Target, a bacterial S4 domain protein: MTQMPTDDPTIQLDQFLKIMNLVATGGQAKMVIQGGFVEVNGETETRRKRKLRHGDLVSFEGTTLQVEFDE

Starting antibody Fv, numbered sequentially along each chain: VH: QVQLVQSGAEVKKPGASVKVSCKASGYTSDNAHLNWMRQAPGQGLEWMGWINREHRLVTYADKFQGRVTFTLDTSISTAYMELSRLRSDDTAVYYCARIDLESESFALEKWGQGTLVTVSS VL: DVVMTQSPLSLPVTLGQPASISCRSSQSMGEGFIVNYLHWYLQKPGQSPQLLIYLISNRFWGVPDRFSGSGSGTDFTLKISRVEAEDVGVYYCMQTPGALNTFGQGTKLEIK

Backbone model:
């Protein structure tokens, strides 16, 4: 009876940083991502529009957050 | 003029689940975090997590991970917090509160009135 | 994990006198690019909490100017220049939002 979603939700890395209040602005998100200060799943990510999926780990300035979407 | 109205008090036995509702009324931005907190009798406030409707993101405080679920019913502007496998130390007043991400404060400006959940054998 | 520590936990004050409440973070706030939002809330007896000060030092709408907030790094302070009877309640600092959201333990202000 478990129903899987028909689409897999994603969020772009720059949007995630803003929504999680790790940065204040989109310009700030751009600077930290393109500057190489952000890791996704333990690897440096420089693409602002990197799509994050449920379970991805985002690390920035000593904080690691797991991406979780509601069902 | 946003108001958050929560469901009424509940009495539950250990091992049961409870589902508290939080209905928003008046004009609201969809770009908001709806937070859940609780306060045990005589104790301080404890943050449980939040849900963001626009991006479908949730964050649960570590203490509640695996026992709490946040959901939304957008057709009636209502959010829900469900806490499972209740114990007597889950007795508390549960609050919803809203952060409007388009406001300048990024703070919990609007709070629900609280919902007392009593867990007793 | 960020821990927000308030002192004092109990604050008896004479009417008309100043009061000061400290909030200390286990980690420095606002360092680097991370924006740490520190806010102060008051819960009056029998009521839901209400916002007093947002982003360290900004008074929320309707909050009297006798309330002020300050601080940086790990140390933050809420001051009341002259305590009035309606100021009774429990004061909380909080960092919001994200996985580091944490309330302080609360400071109960009472008139002695």
């Amino acid at each position: 009876m478990t129903q899987m979603p028909t689409d897999d939700p994603t969020i772009q890395l720059d949007q995630f940083l803003k929504i999680m209040n790790l940065v204040a602005t989109g310009g700030q998100a751009k600077m930290v991502i393109q500057g190489g200060f952000v890791e996704v799943n333990g690897e440096t990510e420089t693409r602002r529009k990197r799509k994050l999926r449920h379970g991805d780990l985002v690390s920035f300035e000593g904080t690691t957050l797991q991406v979780e979407f509601d069902e | 003029q946003v108001q958050l109205v929560q469901s009424g008090a509940e009495v539950k036995k250990p091992g049961a689940s409870v589902k508290v509702s939080c209905k928003a009324s008046g004009y609201t931005s969809d770009n908001a975090h709806l937070n859940w907190m609780r306060q045990a009798p005589g104790q301080g406030l404890e943050w449980m997590g939040w849900i963001n409707r626009e991006h479908r993101l949730v964050t649960y405080a570590d203490k509640f991970q695996g026992r709490v679920t946040f959901t939304l019913d957008t057709s009636i502007s209502t959010a829900y917090m469900e806490l499972s496998r209740l114990r007597s130390d889950d007795t508390a007043v549960y609050y919803c509160a809203r952060i409007d991400l388009e406001s300048e404060s990024f703070a919990l400006e609007k709070w629900g009135q609280g919902t007392l959940v009593t867990v007793s054998s | 994990d960020v821990v927000m520590t308030q002192s004092p936990l109990s604050l008896p004050v004479t009417l008309g006198q100043p009061a000061s409440i400290s909030c200390r973070s286990s980690q420095s706030m606002g360092e680097g690019f991370i924006v740490n939002y520190l806010h102060w809330y008051l819960q009056k007896p029998g009521q839901s909490p209400q916002l007093l000060i947002y982003l360290i030092s900004n008074r929320f709408w309707g909050v009297p100017d006798r309330f002020s907030g300050s601080g940086s790094g790990t140390d933050f302070t809420l001051k009341i220049s002259r305590v009035e009877a309606e100021d009774v309640g429990v004061y909380y600092c909080m960092q919001t939002p994200g996985a580091l959201n944490t309330f302080g333990q609360g400071t109960k202000l009472e008139i002695k």

Every structure and effect described here is predicted by computer, not measured.

Heavy-chain R56 forms a salt bridge with target D70. Heavy-chain F106 and light-chain T96 graze target N21, and light-chain G98 grazes target M20. Is combining heavy-chain R56H and F106T with light-chain T96A and G98D harmful or helpful?

Prediction: Harmful, apparently, so the start remains the working design. H56 hydrogen-bonds to target D70 without the salt bridge, and T106 and A96 lose contact. The missing charge may matter, but no change is isolated.

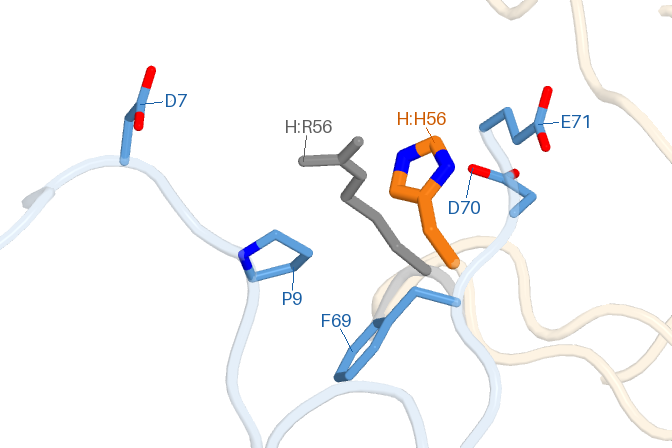
Heavy-chain R56H near target D70, with the old side chain gray, the new one orange and target residues blue. Dashes in these pictures mark polar contacts in a single prediction; the text counts only contacts that most of the models share.

Light-chain P97, in CDR-L3, makes no lasting target contact. Does the P97Y mutant lose or gain predicted affinity?

Prediction: It gains, and becomes the working design. Y97 only brushes target T63, while light-chain F33 trades target F37 for Q28. These small shifts do not clearly explain the gain.

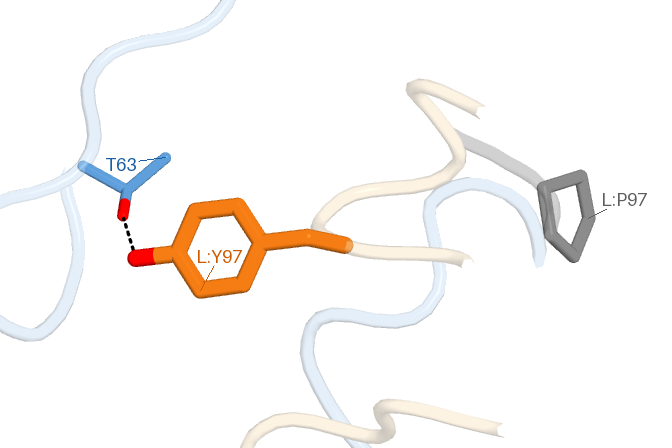
Light-chain P97Y near target T63, with the old binder overlaid on the new pose.

Light-chain G98 lightly touches target M20, N21, L22 and L65. How is modelled binding affected by G98F?

Prediction: Negatively. The ring lies against target L22, F60 and T63, but light-chain F33 loses its hold on target F60. The two binder rings may compete for one patch.

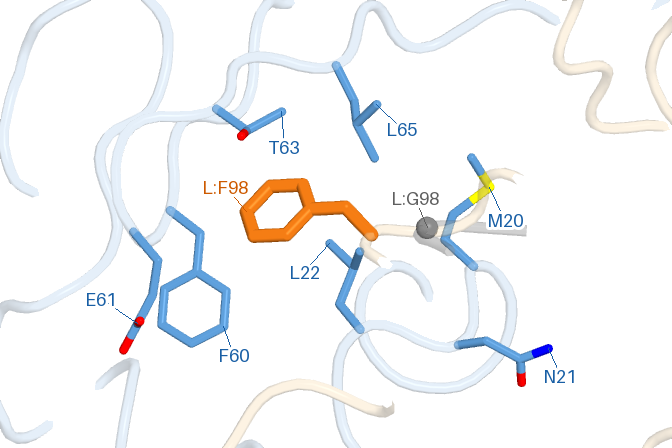
Light-chain G98F near target L22, F60 and T63.

Heavy-chain H33, in CDR-H1, rests on target I19 and hydrogen-bonds to its backbone. Does H33D undermine the working design?

Prediction: Yes, it does. Aspartate keeps neither contact, probably because it is short, charged and unable to donate a side-chain hydrogen bond.

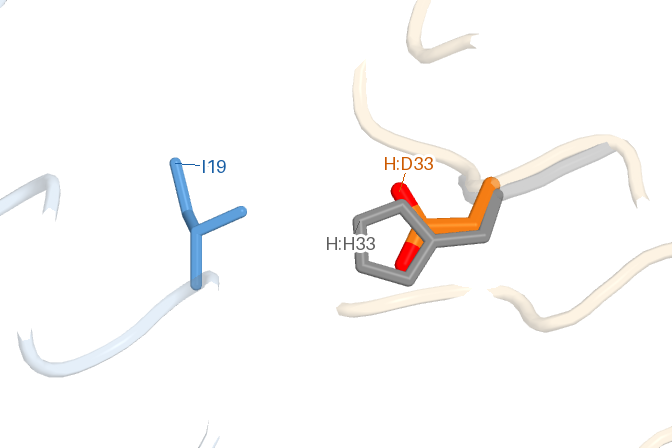
Heavy-chain H33D near target I19.

Heavy-chain V58, in CDR-H2, shares a backbone hydrogen bond with target E68 and packs against E68 and D70. Is V58Y positive, negative or null for predicted affinity?

Prediction: Negative, most likely. Tyrosine retains those contacts, adds a hydrogen bond to target E68 and reaches F69, so the contacts do not explain the loss.

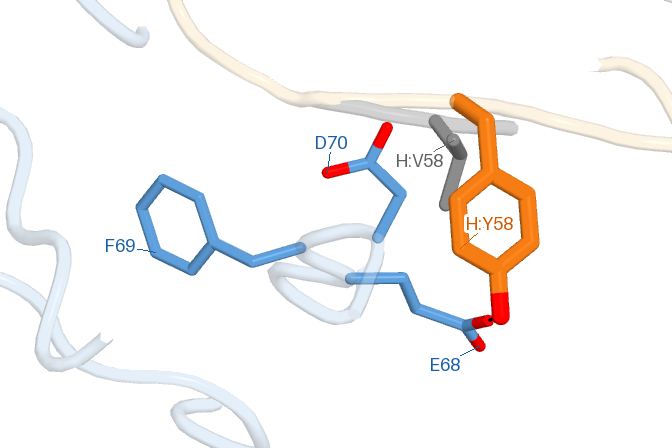
Heavy-chain V58Y beside target E68, F69 and D70.

Heavy-chain L57, in CDR-H2, sits against target F16 and F69. True or false: the L57V mutant and the working design are expected to bind about equally?

Prediction: False; the mutant is expected to bind far better and is carried forward. V57 meets target I11, I19 and F69, and heavy-chain H55, R56 and V58 each gain a contact. The shorter hydrophobic side chain probably lets the whole loop settle closer.

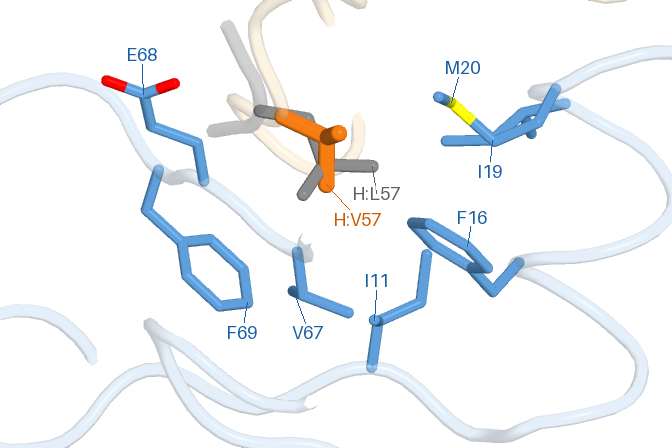
Heavy-chain L57V among target I11, F16, I19 and F69.

Light-chain A99, in CDR-L3, shares a backbone hydrogen bond with target M20. Is A99P harmful or helpful?

Prediction: Harmful here, apparently. Proline contacts target M20 and L65 but has no backbone NH, and the bond disappears. Light-chain F33 also leaves target F60, so the cost may depend on how neighbouring loops adjust.

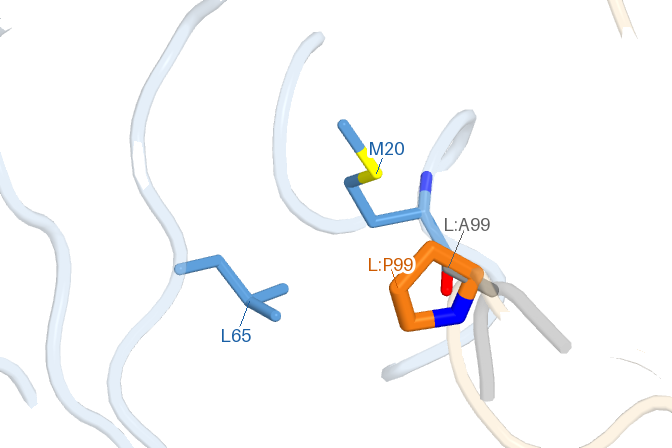
Light-chain A99P near target M20 and L65.

Light-chain F33, in CDR-L1, nestles among target Q28, M31, V32 and F60, its backbone bonded to E61. Does F33D lose or gain predicted affinity?

Prediction: It loses a great deal. D33 holds no stable contact, and light-chain E31 ends up near the like-charged target E61. A carboxylate presumably cannot replace a ring on this largely hydrophobic patch.

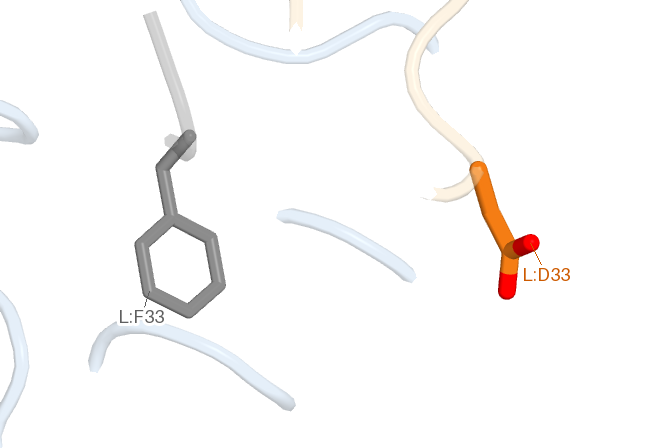
Light-chain F33D, with the old binder overlaid on the new pose and no target residue near enough to draw.

Heavy-chain R56 holds target D70 through a salt bridge, packing and a backbone hydrogen bond. How is modelled binding affected by R56Y?

Prediction: Very negatively. Tyrosine preserves all but the salt bridge, which suggests that positive charge matters here and fits the earlier mutant containing R56H.

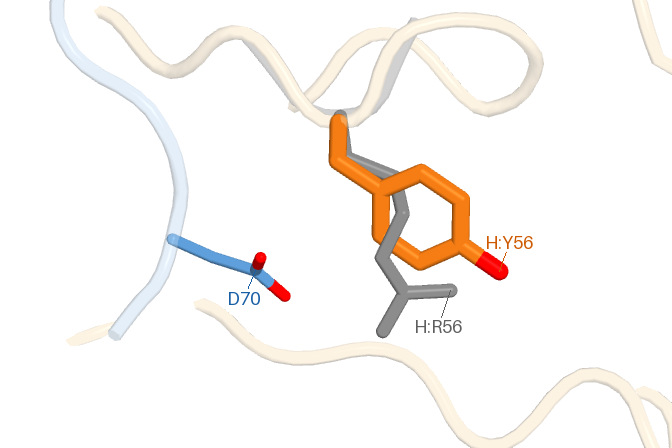
Heavy-chain R56Y beside target D70.

Light-chain I34, in CDR-L1, leans on target L22. Does I34N undermine the working design?

Prediction: Yes. N34 loses contact, and backbone hydrogen bonds from light-chain F33 and V35 to target E61 and N21 vanish. A hydrophobic side chain here likely steadies the loop.

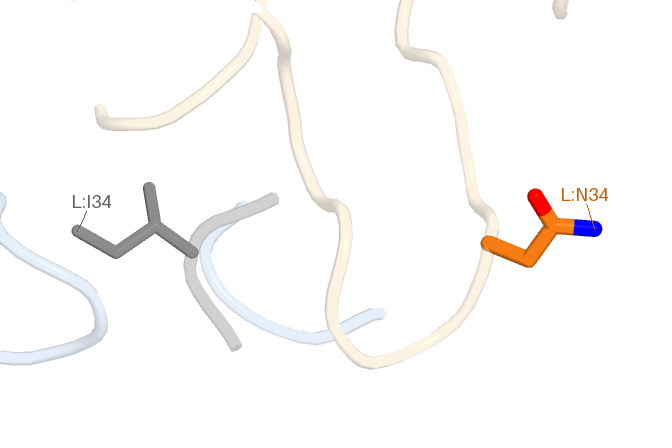
Light-chain I34N, with the old binder overlaid on the new pose and no target residue near enough to draw.

Heavy-chain H33, N52 and V57 all touch target I19, and light-chain G32 grazes target E61. Are heavy-chain H33M, N52E and V57F plus light-chain G32N positive, negative or null for predicted affinity?

Prediction: Strongly negative, most likely. No reliable bound arrangement emerges, so the new contacts are unknown. Disturbing three residues around target I19 is a plausible cause.

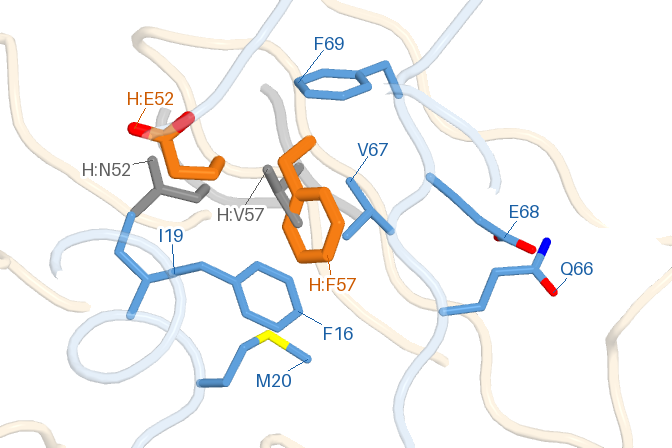
Heavy-chain V57F and N52E with target F16, I19 and F69.

Heavy-chain I51 touches target D70, and heavy-chain V57 target I11, I19 and F69. Light-chain G32 skims target E61, and light-chain I34 meets target L22. True or false: heavy-chain I51R and V57S with light-chain G32Y and I34N leave predicted binding about equal?

Prediction: False; the mutant fares far worse. The pose shifts, and although Y32 covers target V32, F37, F60 and E61, R51 and S57 keep only faint contacts and N34 none. Losing three hydrophobic side chains probably outweighs the added ring.

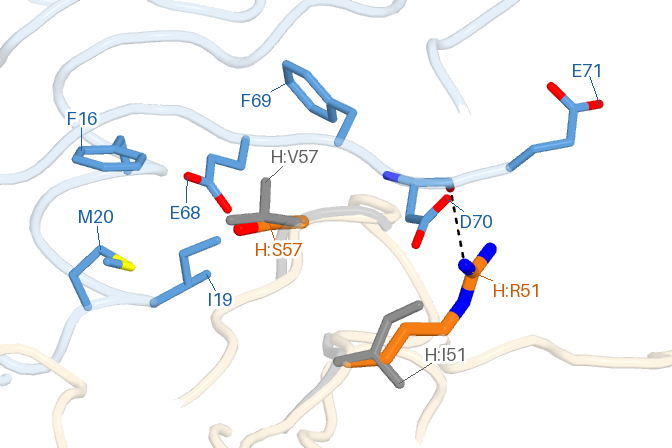
Heavy-chain V57S and I51R near target I19, F69 and D70.

Heavy-chain W50 presses on target M20, which heavy-chain T59 brushes. Heavy-chain V58 lines target E68 to D70, and heavy-chain L101 meets target I19. Are W50I, V58I, T59S and L101I together harmful or helpful?

Prediction: Very harmful, apparently. I58 and S59 keep their contacts, but I50 loses target M20 and I101 scarcely reaches target I19. That lost packing is the likeliest cause, though it is not tested alone.

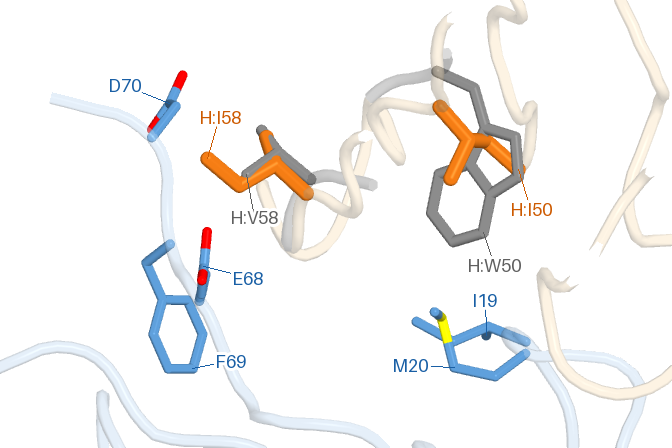
Heavy-chain V58I and W50I near target M20 and E68 to D70.

Heavy-chain V58 runs along target E68, F69 and D70, backbone bonded to E68. Does V58L lose or gain predicted affinity?

Prediction: Neither, and valine stays. Leucine makes the same contacts, suggesting room for a slightly larger aliphatic side chain.

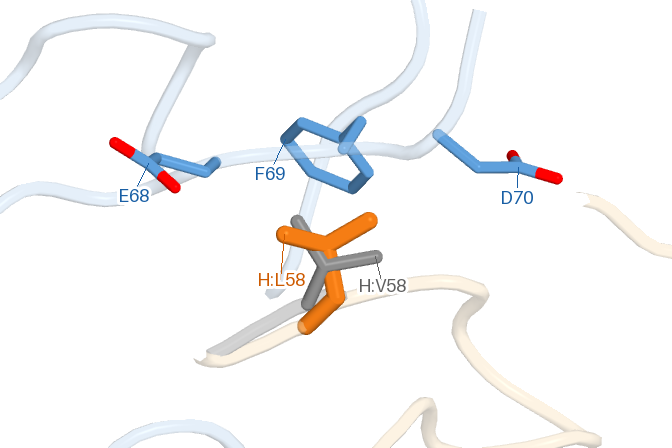
Heavy-chain V58L beside target E68, F69 and D70.

Heavy-chain V58 has those same contacts. How is modelled binding affected by V58Y, now with valine at heavy-chain 57?

Prediction: Very negatively. The contacts are unchanged and offer no explanation. Since leucine is tolerated and tyrosine loses in both settings, the ring may be too bulky.

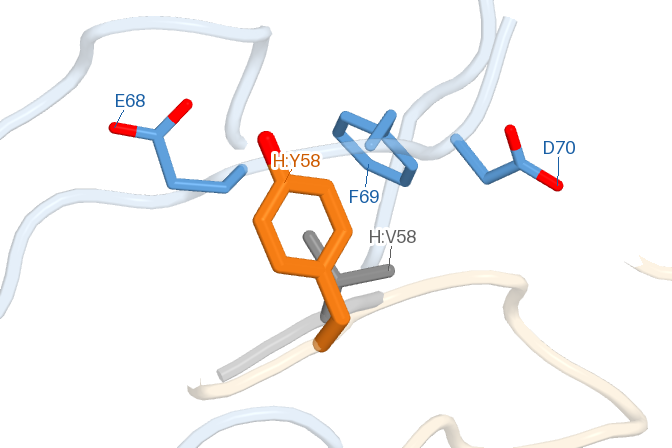
Heavy-chain V58Y with target E68, F69 and D70.

Heavy-chain N52 touches target I19, and light-chain A99 bonds to the backbone of target M20. Heavy-chain A107 and light-chain Y97 now have no lasting contact. Do heavy-chain N52H and A107G with light-chain Y97P and A99P undermine the working design?

Prediction: No, they build on it, and all are kept. H52 rests on target I19 and P99 on target M20 and L65, while G107 and P97 stay clear. A99P loses alone and Y97P reverses an earlier gain, so context may matter, and no single change can take the credit.

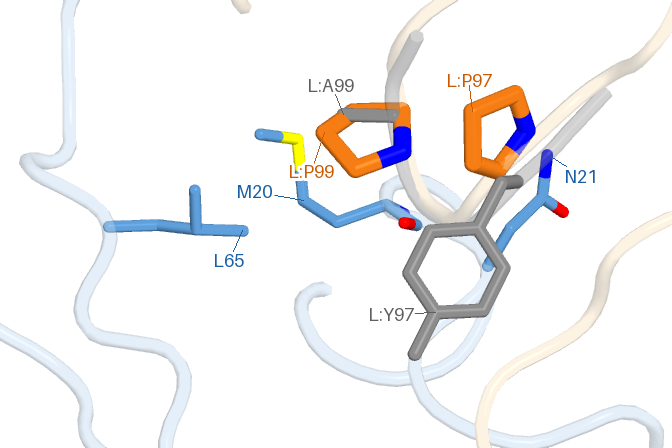
Light-chain A99P and Y97P near target M20, N21 and L65.

Heavy-chain N31, in CDR-H1, just reaches target I19. Is N31M positive, negative or null for predicted affinity?

Prediction: Negative, most likely. Methionine makes no stable contact, though losing so faint a touch hardly explains the result.

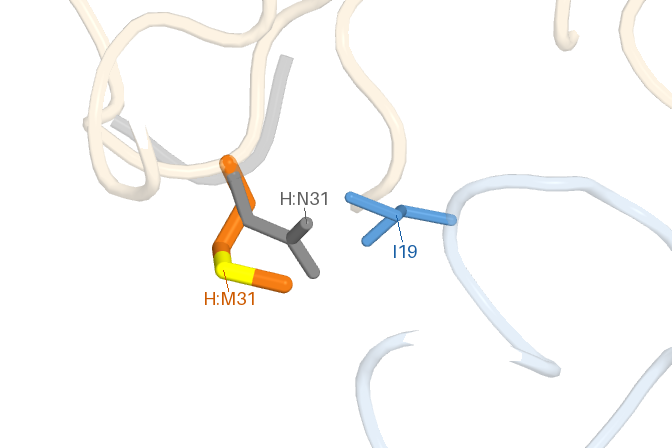
Heavy-chain N31M near target I19.

The best design carries heavy-chain N52H, L57V and A107G with light-chain A99P, and is predicted to bind far better than the start: VH: QVQLVQSGAEVKKPGASVKVSCKASGYTSDNAHLNWMRQAPGQGLEWMGWIHREHRVVTYADKFQGRVTFTLDTSISTAYMELSRLRSDDTAVYYCARIDLESESFGLEKWGQGTLVTVSS VL: DVVMTQSPLSLPVTLGQPASISCRSSQSMGEGFIVNYLHWYLQKPGQSPQLLIYLISNRFWGVPDRFSGSGSGTDFTLKISRVEAEDVGVYYCMQTPGPLNTFGQGTKLEIK

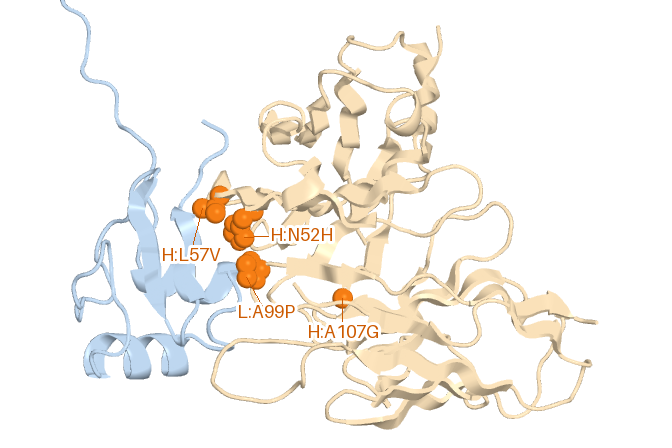
The final complex, with the target pale blue, the binder pale orange and side chains that differ from the start as orange spheres.

The predictions favor close packing around target I11, I19, M20 and F69. On the heavy chain, that means a compact valine at 57, a hydrogen-bonding histidine at 33 and, judging from combined changes only, W50 and L101. They also favor a positively charged arginine at heavy-chain 56 facing target D70, and valine or leucine at heavy-chain 58, whose backbone pairs with target E68. On the light chain, they favor aromatic F33 against target V32 and F60, and hydrophobic I34 against target L22.

They disfavor aspartate at position 33 of either chain, a polar residue at light-chain 34, tyrosine at heavy-chain 56 or 58, and phenylalanine at light-chain 98, even where a ring adds contacts. Proline at light-chain 99 is favored only as part of the combination tested.